# Side-chain choices in a minibinder for a DAGKc domain-containing protein

The target is a DAGKc domain-containing protein from a Geodermatophilaceae bacterium.

Target sequence: MVELDFAYLAPDTAPDQDQVKRAVAEADRLSVAGPVCALGAVLAALRRRDRLDVAVSWVPSGDPLASGLSRTWGVDAAGRLSGESVRTLGLVCDDRAGVLLARGRITAAQPTQPAPAALRRGRTSSRFGAQIYHDDKRVADGEIMRVDVRPDWTAEDMLNVNVHKQLWRRGEITRGRAIQVACDEARIEIDGVPLPRPMTKWTWYADPRLRWTLISA

Starting binder: DEEDELREAYKRAMKGGSSEERLRRLMRLIRLIAKRKPIGYVNEAAFEILKALKPEEAREFAKRYVEFLKSKGFTRKEAIKIIRKILKRLRQ

A model of the two together, with the target as the first chain:
């Protein structure tokens, strides 16, 4: 049993990759404490090494994203599973050998520093142009505000995609295996963690051949 | 989620009361959003508000929004350009 304690991380902060790589290299079983992105980093590292057979337990952090996912999976604050002590789960992946567990979010690229000068000098619109397919369906072609992508844990090999064309309006939700995005420069957020650079294309997909094991802590 | 929290705050600001009370609540919301979000987001919030208001309230909100932009360092010319773009979008 290797224990990785990332409970000190802010929910938007990725763990140290060298620490994750070392733990994954040696473990027969892993316990991860921390935000969703920390668990995602461990699973991505296991996947890259073809070691998803290593069982993983998760002690969730208290932030909203982790709380939502823990309720979905039936994981308590100590990492104990309700009902069954072992679960086999699917995995949603991206183009960069990463994983998505709770929420992917795509928005217009914007300065991250809220200052009076930044307020004046930044872009005067938060809309961005996008062409988006969810499987064979074109779900966006034009200016949008945001896309939210969530793995569908009731059906393991599915994504729920929610396109918001206007601020403060209900988005349009579709269900399918893969989302493909071509867009103006956009900010990509994976389980709360923004990518360091804006992107003009992105893909998330459920891989039906990938399974991993969630165990009780 | 912050987005859900802001949407709920918007719904509360739009509820009931006189037009003047509603306009004051909406301007408080704009100032709150501006503390955390870039101007592009604040402008989009202003668009949604203008879209939802009756014509008389929308005209008054637009005046207050121009003064808000000026208070944030925009010149009158810049603020008018922003509000004109928003109003053009409303006609589409």
């Amino acid at each position: 049993m290797v224990e990785l304690d990332f409970a000190y991380l802010a929910p938007d902060t990725a763990p140290d990759q060298d620490q994750v790589k070392r733990a994954v290299a040696e473990a027969d079983r892993l316990s991860v404490a921390g935000p969703v992105c920390a668990l995602g980093a461990v699973l991505a590292a296991l996947r890259r090494r073809d070691r998803l057979d290593v069982a993983v337990s998760w002690v969730p952090s208290g932030d909203p994203l982790a709380s939502g996912l823990s309720r979905t999976w039936g994981v308590d604050a100590a990492g104990r599973l309700s009902g069954e002590s072992v679960r086999t789960l699917g995995l949603v992946c991206d183009d960069r050998a990463g994983v998505l567990l709770a929420r992917g979010r795509i928005t217009a690229a914007q300065p991250t520093q809220p200052a009076p000068a930044a307020l004046r000098r930044g872009r005067t619109s938060s809309r961005f142009g996008a062409q988006i397919y969810h499987d064979d369906k074109r779900v966006a072609d034009g200016e949008i505000m945001r896309v939210d992508v969530r793995p569908d844990w009731t059906a393991e090999d599915m994504l729920n995609v929610n396109v918001h064309k206007q601020l403060w309006r209900r988005g349009e939700i579709t269900r399918g295996r893969a989302i493909q995005v071509a867009c103006d420069e956009a900010r990509i957020e994976i389980d709360g963690v923004p990518l360091p650079r804006p992107m003009t294309k992105w893909t998330w997909y459920a891989d039906p051949r990938l399974r991993w094991t969630l165990i009780s802590a | 989620d912050e987005e859900d929290e802001l949407r709920e705050a918007y719904k509360r600001a739009m509820k009931g009361g006189s037009s003047e009370e509603r306009l004051r609540r909406l301007m408080r919301l704009i100032r709150l959003i501006a503390k955390r979000k870039p101007i592009g987001y604040v402008n989009e919030a202003a668009f949604e508000i203008l879209k939802a208001l009756k014509p008389e309230e929308a005209r008054e909100f637009a005046k207050r929004y121009v003064e808000f932009l000026k208070s944030k360092g925009f010149t009158r010319k810049e603020a008018i350009k922003i509000i004109r773009k928003i109003l053009k979008r409303l006609r589409q």

Every structure and binding outcome described here comes from computation rather than from measurement.

## Helices 1 and 3 around target L167 and W168

What does Y41R, in the binder's helix 3, do to the starting design?

Prediction: Y41R is expected to make a far weaker binder. The tyrosine rests against target L167, while its backbone hydrogen-bonds to target S126. The arginine variant cannot be placed reliably, so its contacts are unknown. A flexible, charged side chain is probably a poor substitute for a ring beside leucine.

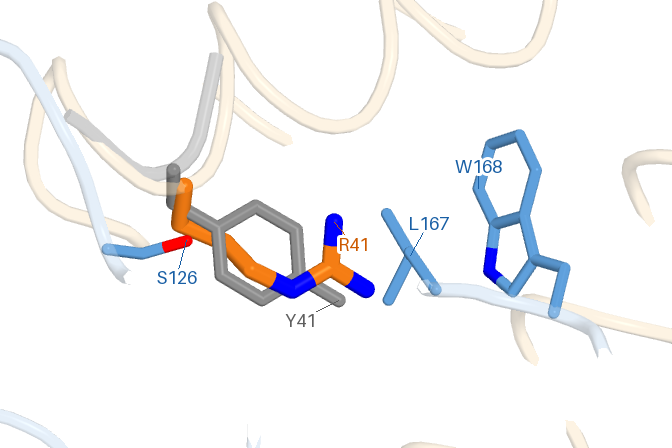
Y41R with target S126, L167 and W168; in close-ups the old side chain is gray, the new one orange and the target's residues blue. The close-ups each come from a single predicted structure, whose polar contacts are dashed; the discussion ignores those that don't recur across predictions.

How does the binder fare with E44F and A45G, further along helix 3?

Prediction: The pair brings a large predicted loss. Binder E44 forms a salt bridge with target R127 and lies against M145 and L167, while binder A45 touches target W168. The variant has no dependable binding arrangement. The lost charge, the bulky ring or glycine's tendency to loosen a helix could each contribute.

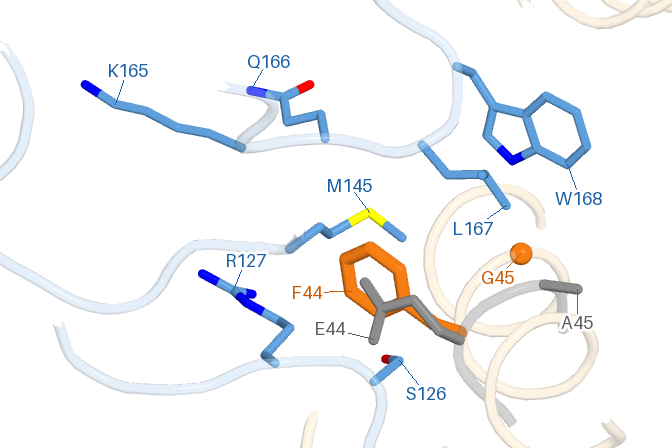
E44F and A45G with target S126, R127, M145, K165, Q166, L167 and W168.

What follows from E3V and Y10F in helix 1?

Prediction: The modelled interface deteriorates. Binder E3 forms a salt bridge with target R146, whereas the uncharged V3 meets target W168. F10 keeps the tyrosine's contact with W168. Elsewhere, binder D4 gains a salt bridge to target R170, but binder D1 loses its own to target R103 and R105. This variant cannot apportion the loss between the substitutions.

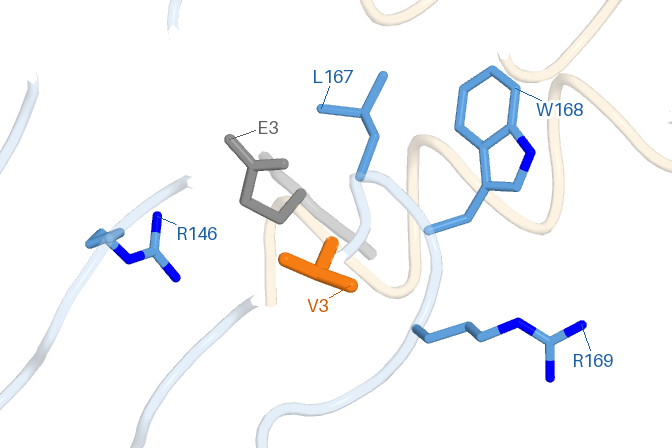
E3V with target R146, L167, W168 and R169, the old binder laid onto the new pose.

## The loop near target R120 and the binder's helices

What happens with G73Y in a binder loop and K85Q in helix 5?

Prediction: The pair is predicted to be tolerated, with no real change, so the starting design remains the running best. The backbone of G73 hydrogen-bonds to target R120, but Y73 finds no lasting partner. Position 85 only grazes target T124 as either lysine or glutamine. Binder G40 also loses its backbone bond to target R123, and the contacts do not explain why these losses cost so little.

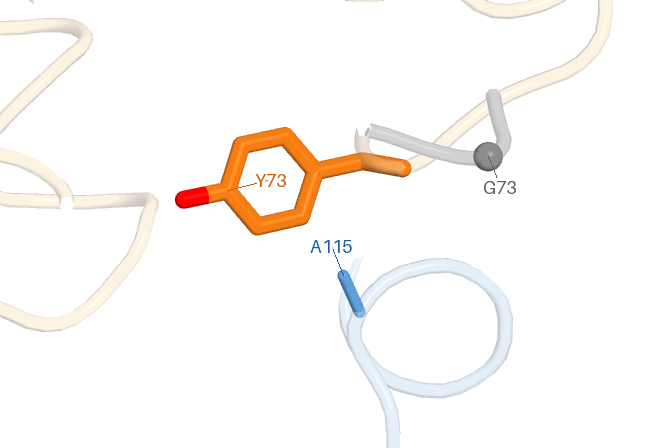
G73Y with target A115, the old binder laid onto the new pose.

What comes of combining R7H in helix 1 with F74Y in the loop?

Prediction: This variant is expected to be a stronger binder and becomes the running best. Like the arginine, H7 lies against target W168, but it adds a hydrogen bond to that residue's backbone. Y74 only brushes target R120, against which F74 sits, and binder I49 loses touch with W168. The new hydrogen bond is a plausible source of the gain, though neither substitution is tested alone.

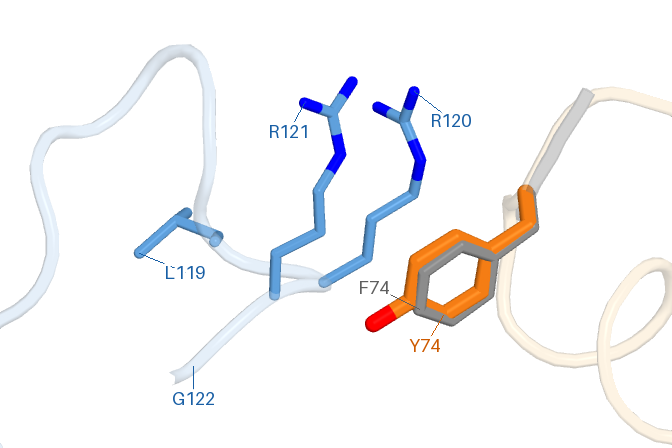
F74Y with target L119, R120, R121 and G122.

## Target W168 and the surrounding arginines

How does the running best respond to Y41E in helix 3?

Prediction: Y41E is predicted to be severely damaging. Glutamate hardly reaches target S126 and L167, the tyrosine's partners. Binder D1 also loses its salt bridges, and E3 its packing against target R146. Since either charge fares badly at position 41, the site seems to need the tyrosine's broad, largely nonpolar surface.

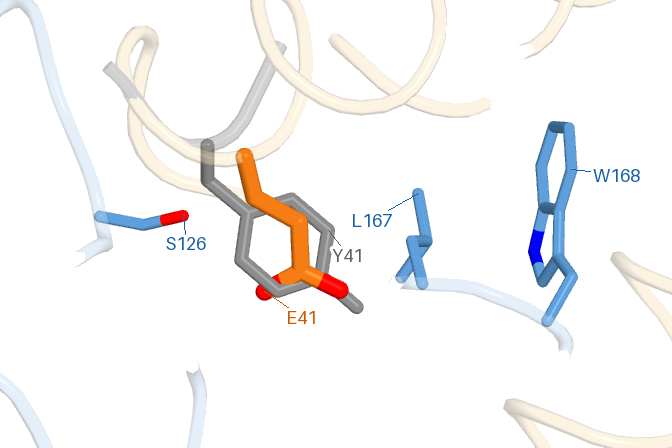
Y41E with target S126, L167 and W168.

What is the effect of L6V in helix 1 with E48W in helix 3?

Prediction: The modelled interface deteriorates sharply. V6 engages target W168 more closely than leucine does, and W48 adds target Q166 to the glutamate's contacts with L167 and W168. However, W168 loses its hydrogen bond from binder H7 and its contact with binder I33, and binder D1 parts from target R103. The large indole may crowd a site that is already well filled.

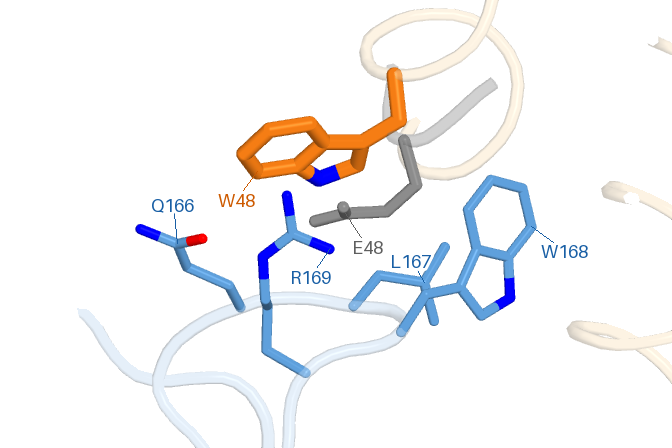
E48W with target Q166, L167, W168 and R169.

What if charges are reversed by E3R in helix 1 and R89E in helix 5?

Prediction: A much weaker binder is expected. R89E removes a positive charge near target R127 and makes a salt bridge with target R123. R3, though, has no stable contact to replace E3's pairing with target R146. The binder shifts, losing D1's salt bridges and G40's backbone bond to R123. Repulsion at position 3 may outweigh any benefit at 89.

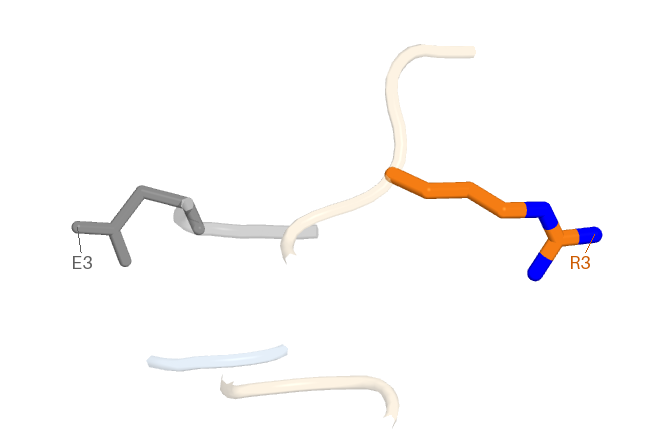
E3R, the old binder laid onto the new pose, with no target residue close enough to be drawn.

What does Y10F in helix 1 do by itself?

Prediction: Y10F gives a predicted loss. Either ring sits against target W168, yet without the hydroxyl, binder D1 loses its salt bridges and binder E48 comes away from target L167. The hydroxyl may help position helix 1, although no direct contact shows how. This substitution could account for some of the earlier loss seen together with E3V.

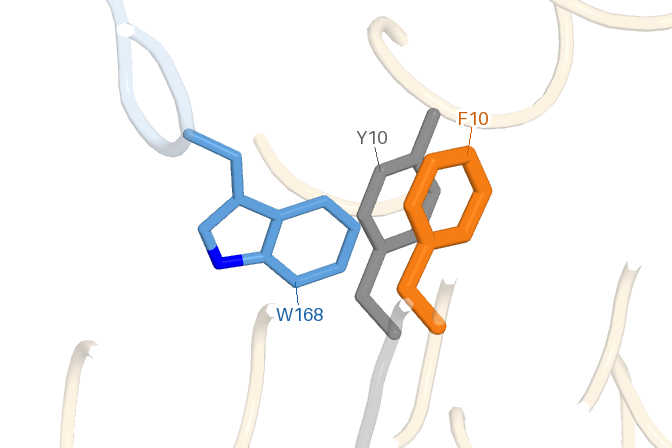
Y10F with target W168.

## The target's stretch from A115 to S126

How does G40Q, near the start of helix 3, affect the design?

Prediction: G40Q is predicted to be advantageous and joins R7H and F74Y in the running best. Glycine offers a backbone-to-backbone hydrogen bond with target R123. Glutamine makes that kind of bond with target S126 instead, and lies along T124, S125 and S126. Binder Y41 gives up its bond to S126, but binder E44 gains one to S125 and I49 returns to target W168. A closer fit to this target loop may explain the gain.

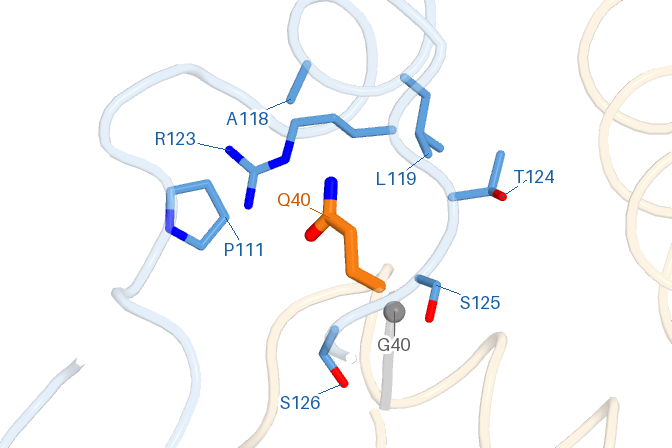
G40Q with target P111, A118, L119, R123, T124, S125 and S126.

What happens when Y74G removes a side chain from the binder's loop?

Prediction: The modelled interface rates about the same, and Y74G is not kept. In the running best, Y74 now covers target A115, P116 and L119, whereas glycine only skims L119. Binder Q40 loses much of its hold on the target loop, while binder N43 picks up target R123 and T124, and binder I82 reaches target G122. These new contacts may offset the missing ring.

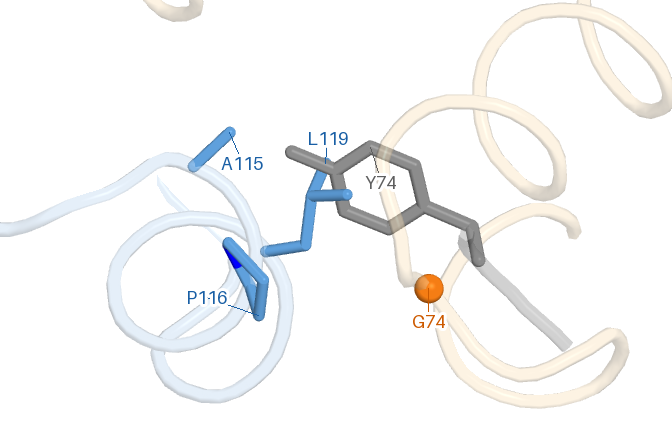
Y74G with target A115, P116 and L119.

Where do Q40G in helix 3 and Y74L in the loop lead?

Prediction: The modelled interface improves, and both substitutions enter the running best. G40 keeps the backbone bond with target S126, and binder Y41 regains its own. L74 nestles against target P116 and L119, a nonpolar patch suited to leucine. This design differs from the earlier R7H and F74Y running best only by Y74L, so leucine is favored over tyrosine when position 40 is glycine. Whether Q40G itself helps is unresolved.

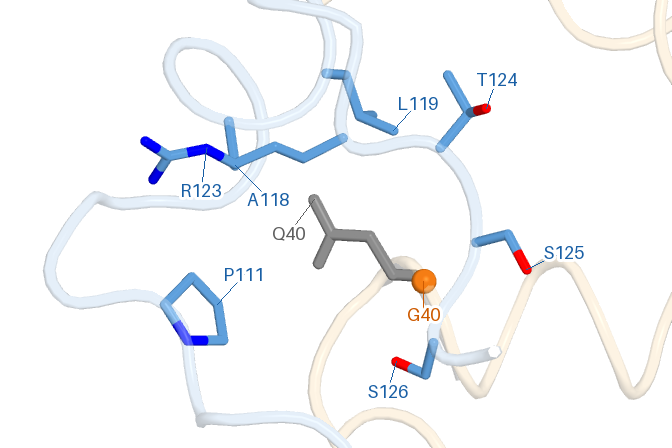
Q40G with target P111, A118, L119, R123, T124, S125 and S126.

## Helices 1 and 3 beside the target's loops

What do L6F and H7F, neighbors in helix 1, change?

Prediction: They are predicted to be tolerated but bring no gain, and neither is carried forward. Position 6 stays at the fringe of target W168, while F7 leans on it as H7 does. In the running best, H7 no longer shows its hydrogen bond to W168, which may be why another ring can stand in.

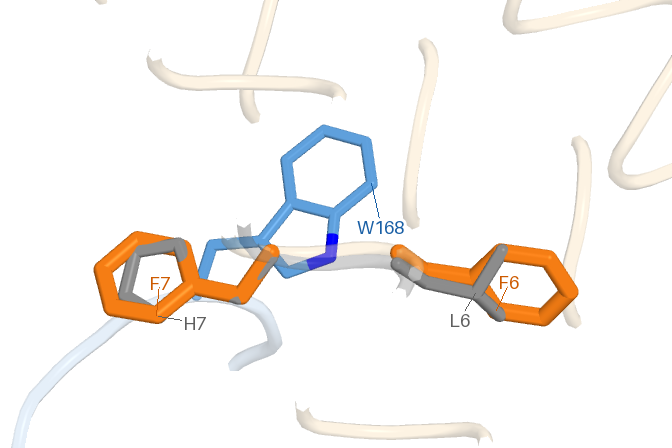
H7F and L6F with target W168.

How do N43L and E48I play out in helix 3?

Prediction: The result is expected to be a weaker binder. L43 trades the asparagine's hydrogen bond to the backbone of target T124 for contact with L119. I48 touches target Q166 and W168 but lacks the glutamate's L167 contact and R169 salt bridge. Binder G40 and Y41 also lose their bonds to target S126. Nonpolar contact apparently cannot replace these polar links.

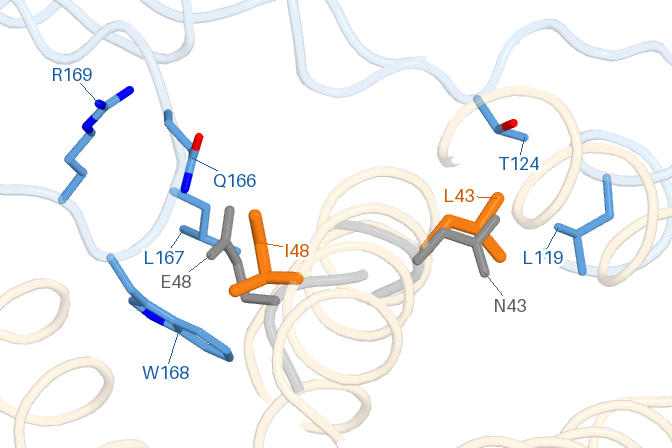
E48I and N43L with target L119, T124, Q166, L167, W168 and R169.

What is the outcome of Y10D in helix 1?

Prediction: Y10D causes a large predicted loss. The tyrosine lies against target W168, and with aspartate no trustworthy placement of the binder emerges. Phenylalanine costs less at this position, suggesting that the ring matters most and the hydroxyl adds something further.

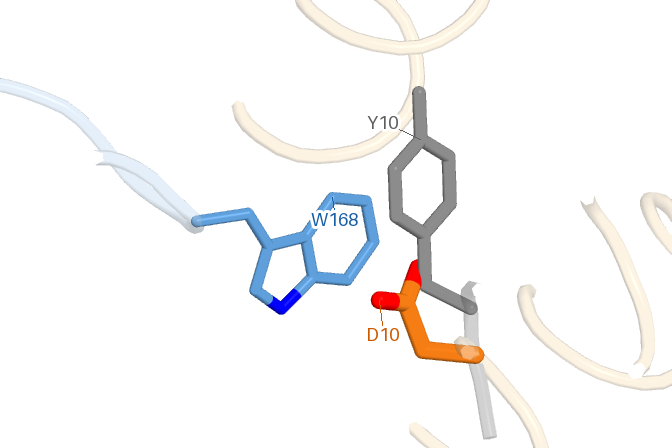
Y10D with target W168, the variant laid onto the earlier design's pose.

## Around target L119 and T124

What does G40S do near the start of helix 3?

Prediction: G40S is predicted to be damaging. Serine retains glycine's backbone bond with target S126, adds a side-chain hydrogen bond to it, and sits against S125 and S126. These contacts do not explain the loss. Size alone is an unlikely cause, since the larger glutamine gives a gain in an earlier background.

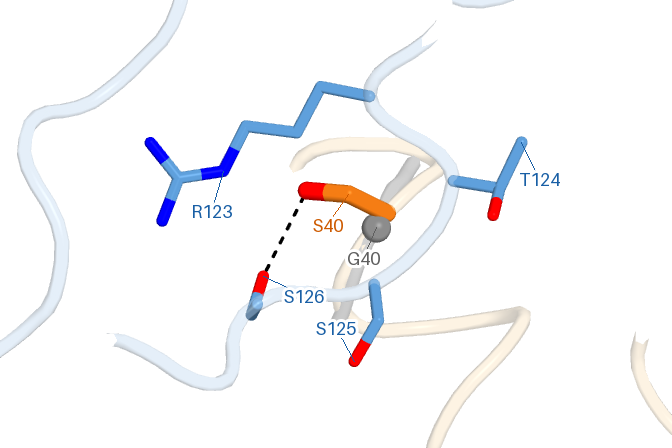
G40S with target R123, T124, S125 and S126.

How does the design take G73I in the loop with I82W in helix 5?

Prediction: The modelled interface deteriorates greatly. I73 keeps the backbone bond to target R120 and adds contact with P116. W82 retains isoleucine's contact with target L119, hydrogen-bonds to its backbone and spreads onto G122 and T124. Meanwhile, binder P38 leaves target P111, G40 loses its bond with target S126, and Y41 leaves target M145. The added bulk may lever the start of helix 3 out of place.

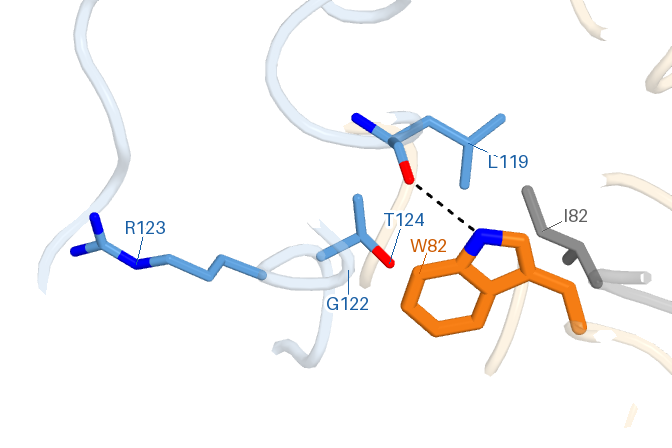
I82W with target L119, G122, R123 and T124.

What results from N43Q and A52N in helix 3?

Prediction: The pair gives a predicted loss. Q43 meets target L119 instead of bonding to the backbone of T124, and position 52 has no persistent contact before or after. Binder G40 switches its backbone bond from target S126 to T124, and binder Y41 loses target M145. The resemblance to the N43L variant suggests that asparagine's short reach matters, though neither variant isolates it.

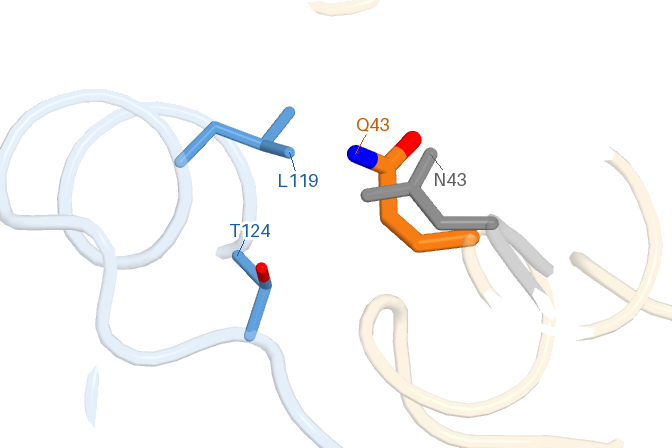
N43Q with target L119 and T124.

## The whole interface

The overall best design is the variant made with Q40G and Y74L, which is expected to be a far stronger binder than the start. With position 40 back at glycine, its net substitutions are R7H and F74L.

Final binder: DEEDELHEAYKRAMKGGSSEERLRRLMRLIRLIAKRKPIGYVNEAAFEILKALKPEEAREFAKRYVEFLKSKGLTRKEAIKIIRKILKRLRQ

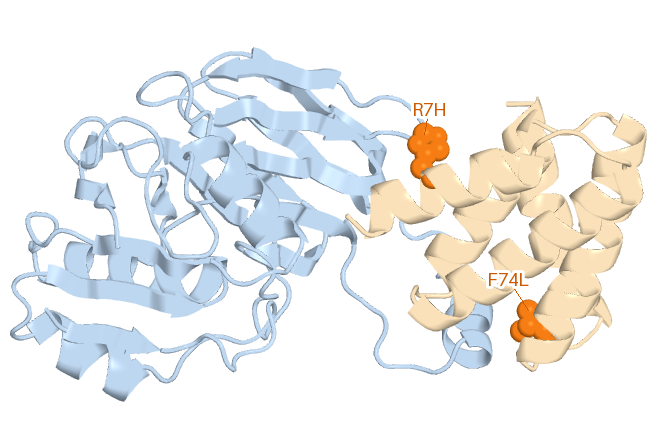
The final complex, with the target pale blue, the binder pale orange and the side chains that differ from the start as orange spheres.

The predictions favor a binder that surrounds target W168 with a ring at position 7, tyrosine at 10 and the nonpolar I33 and A45. They also favor tyrosine at 41, against target M145 and L167, and leucine at 74, against target P116 and L119.

Around this core, the binder's acidic residues meet the target's arginines: D1 with R103 and R105, E3 with R146, E44 with R127, E48 with R169, and E78 with R120. Support for keeping E3, E44 and E48 comes from paired substitutions, while D1 and E78 are untested. The backbones of binder G40 and Y41 hold target S126, and the short amide of N43 bonds to target T124. Glutamine also suits position 40 in the background tested, whereas serine brings a predicted loss.

The predictions argue against placing a charge at 10 or 41, giving up the acidic contacts, or replacing N43. They also suggest caution with tryptophan at 48 or 82, where extra local contact comes with losses elsewhere in the interface.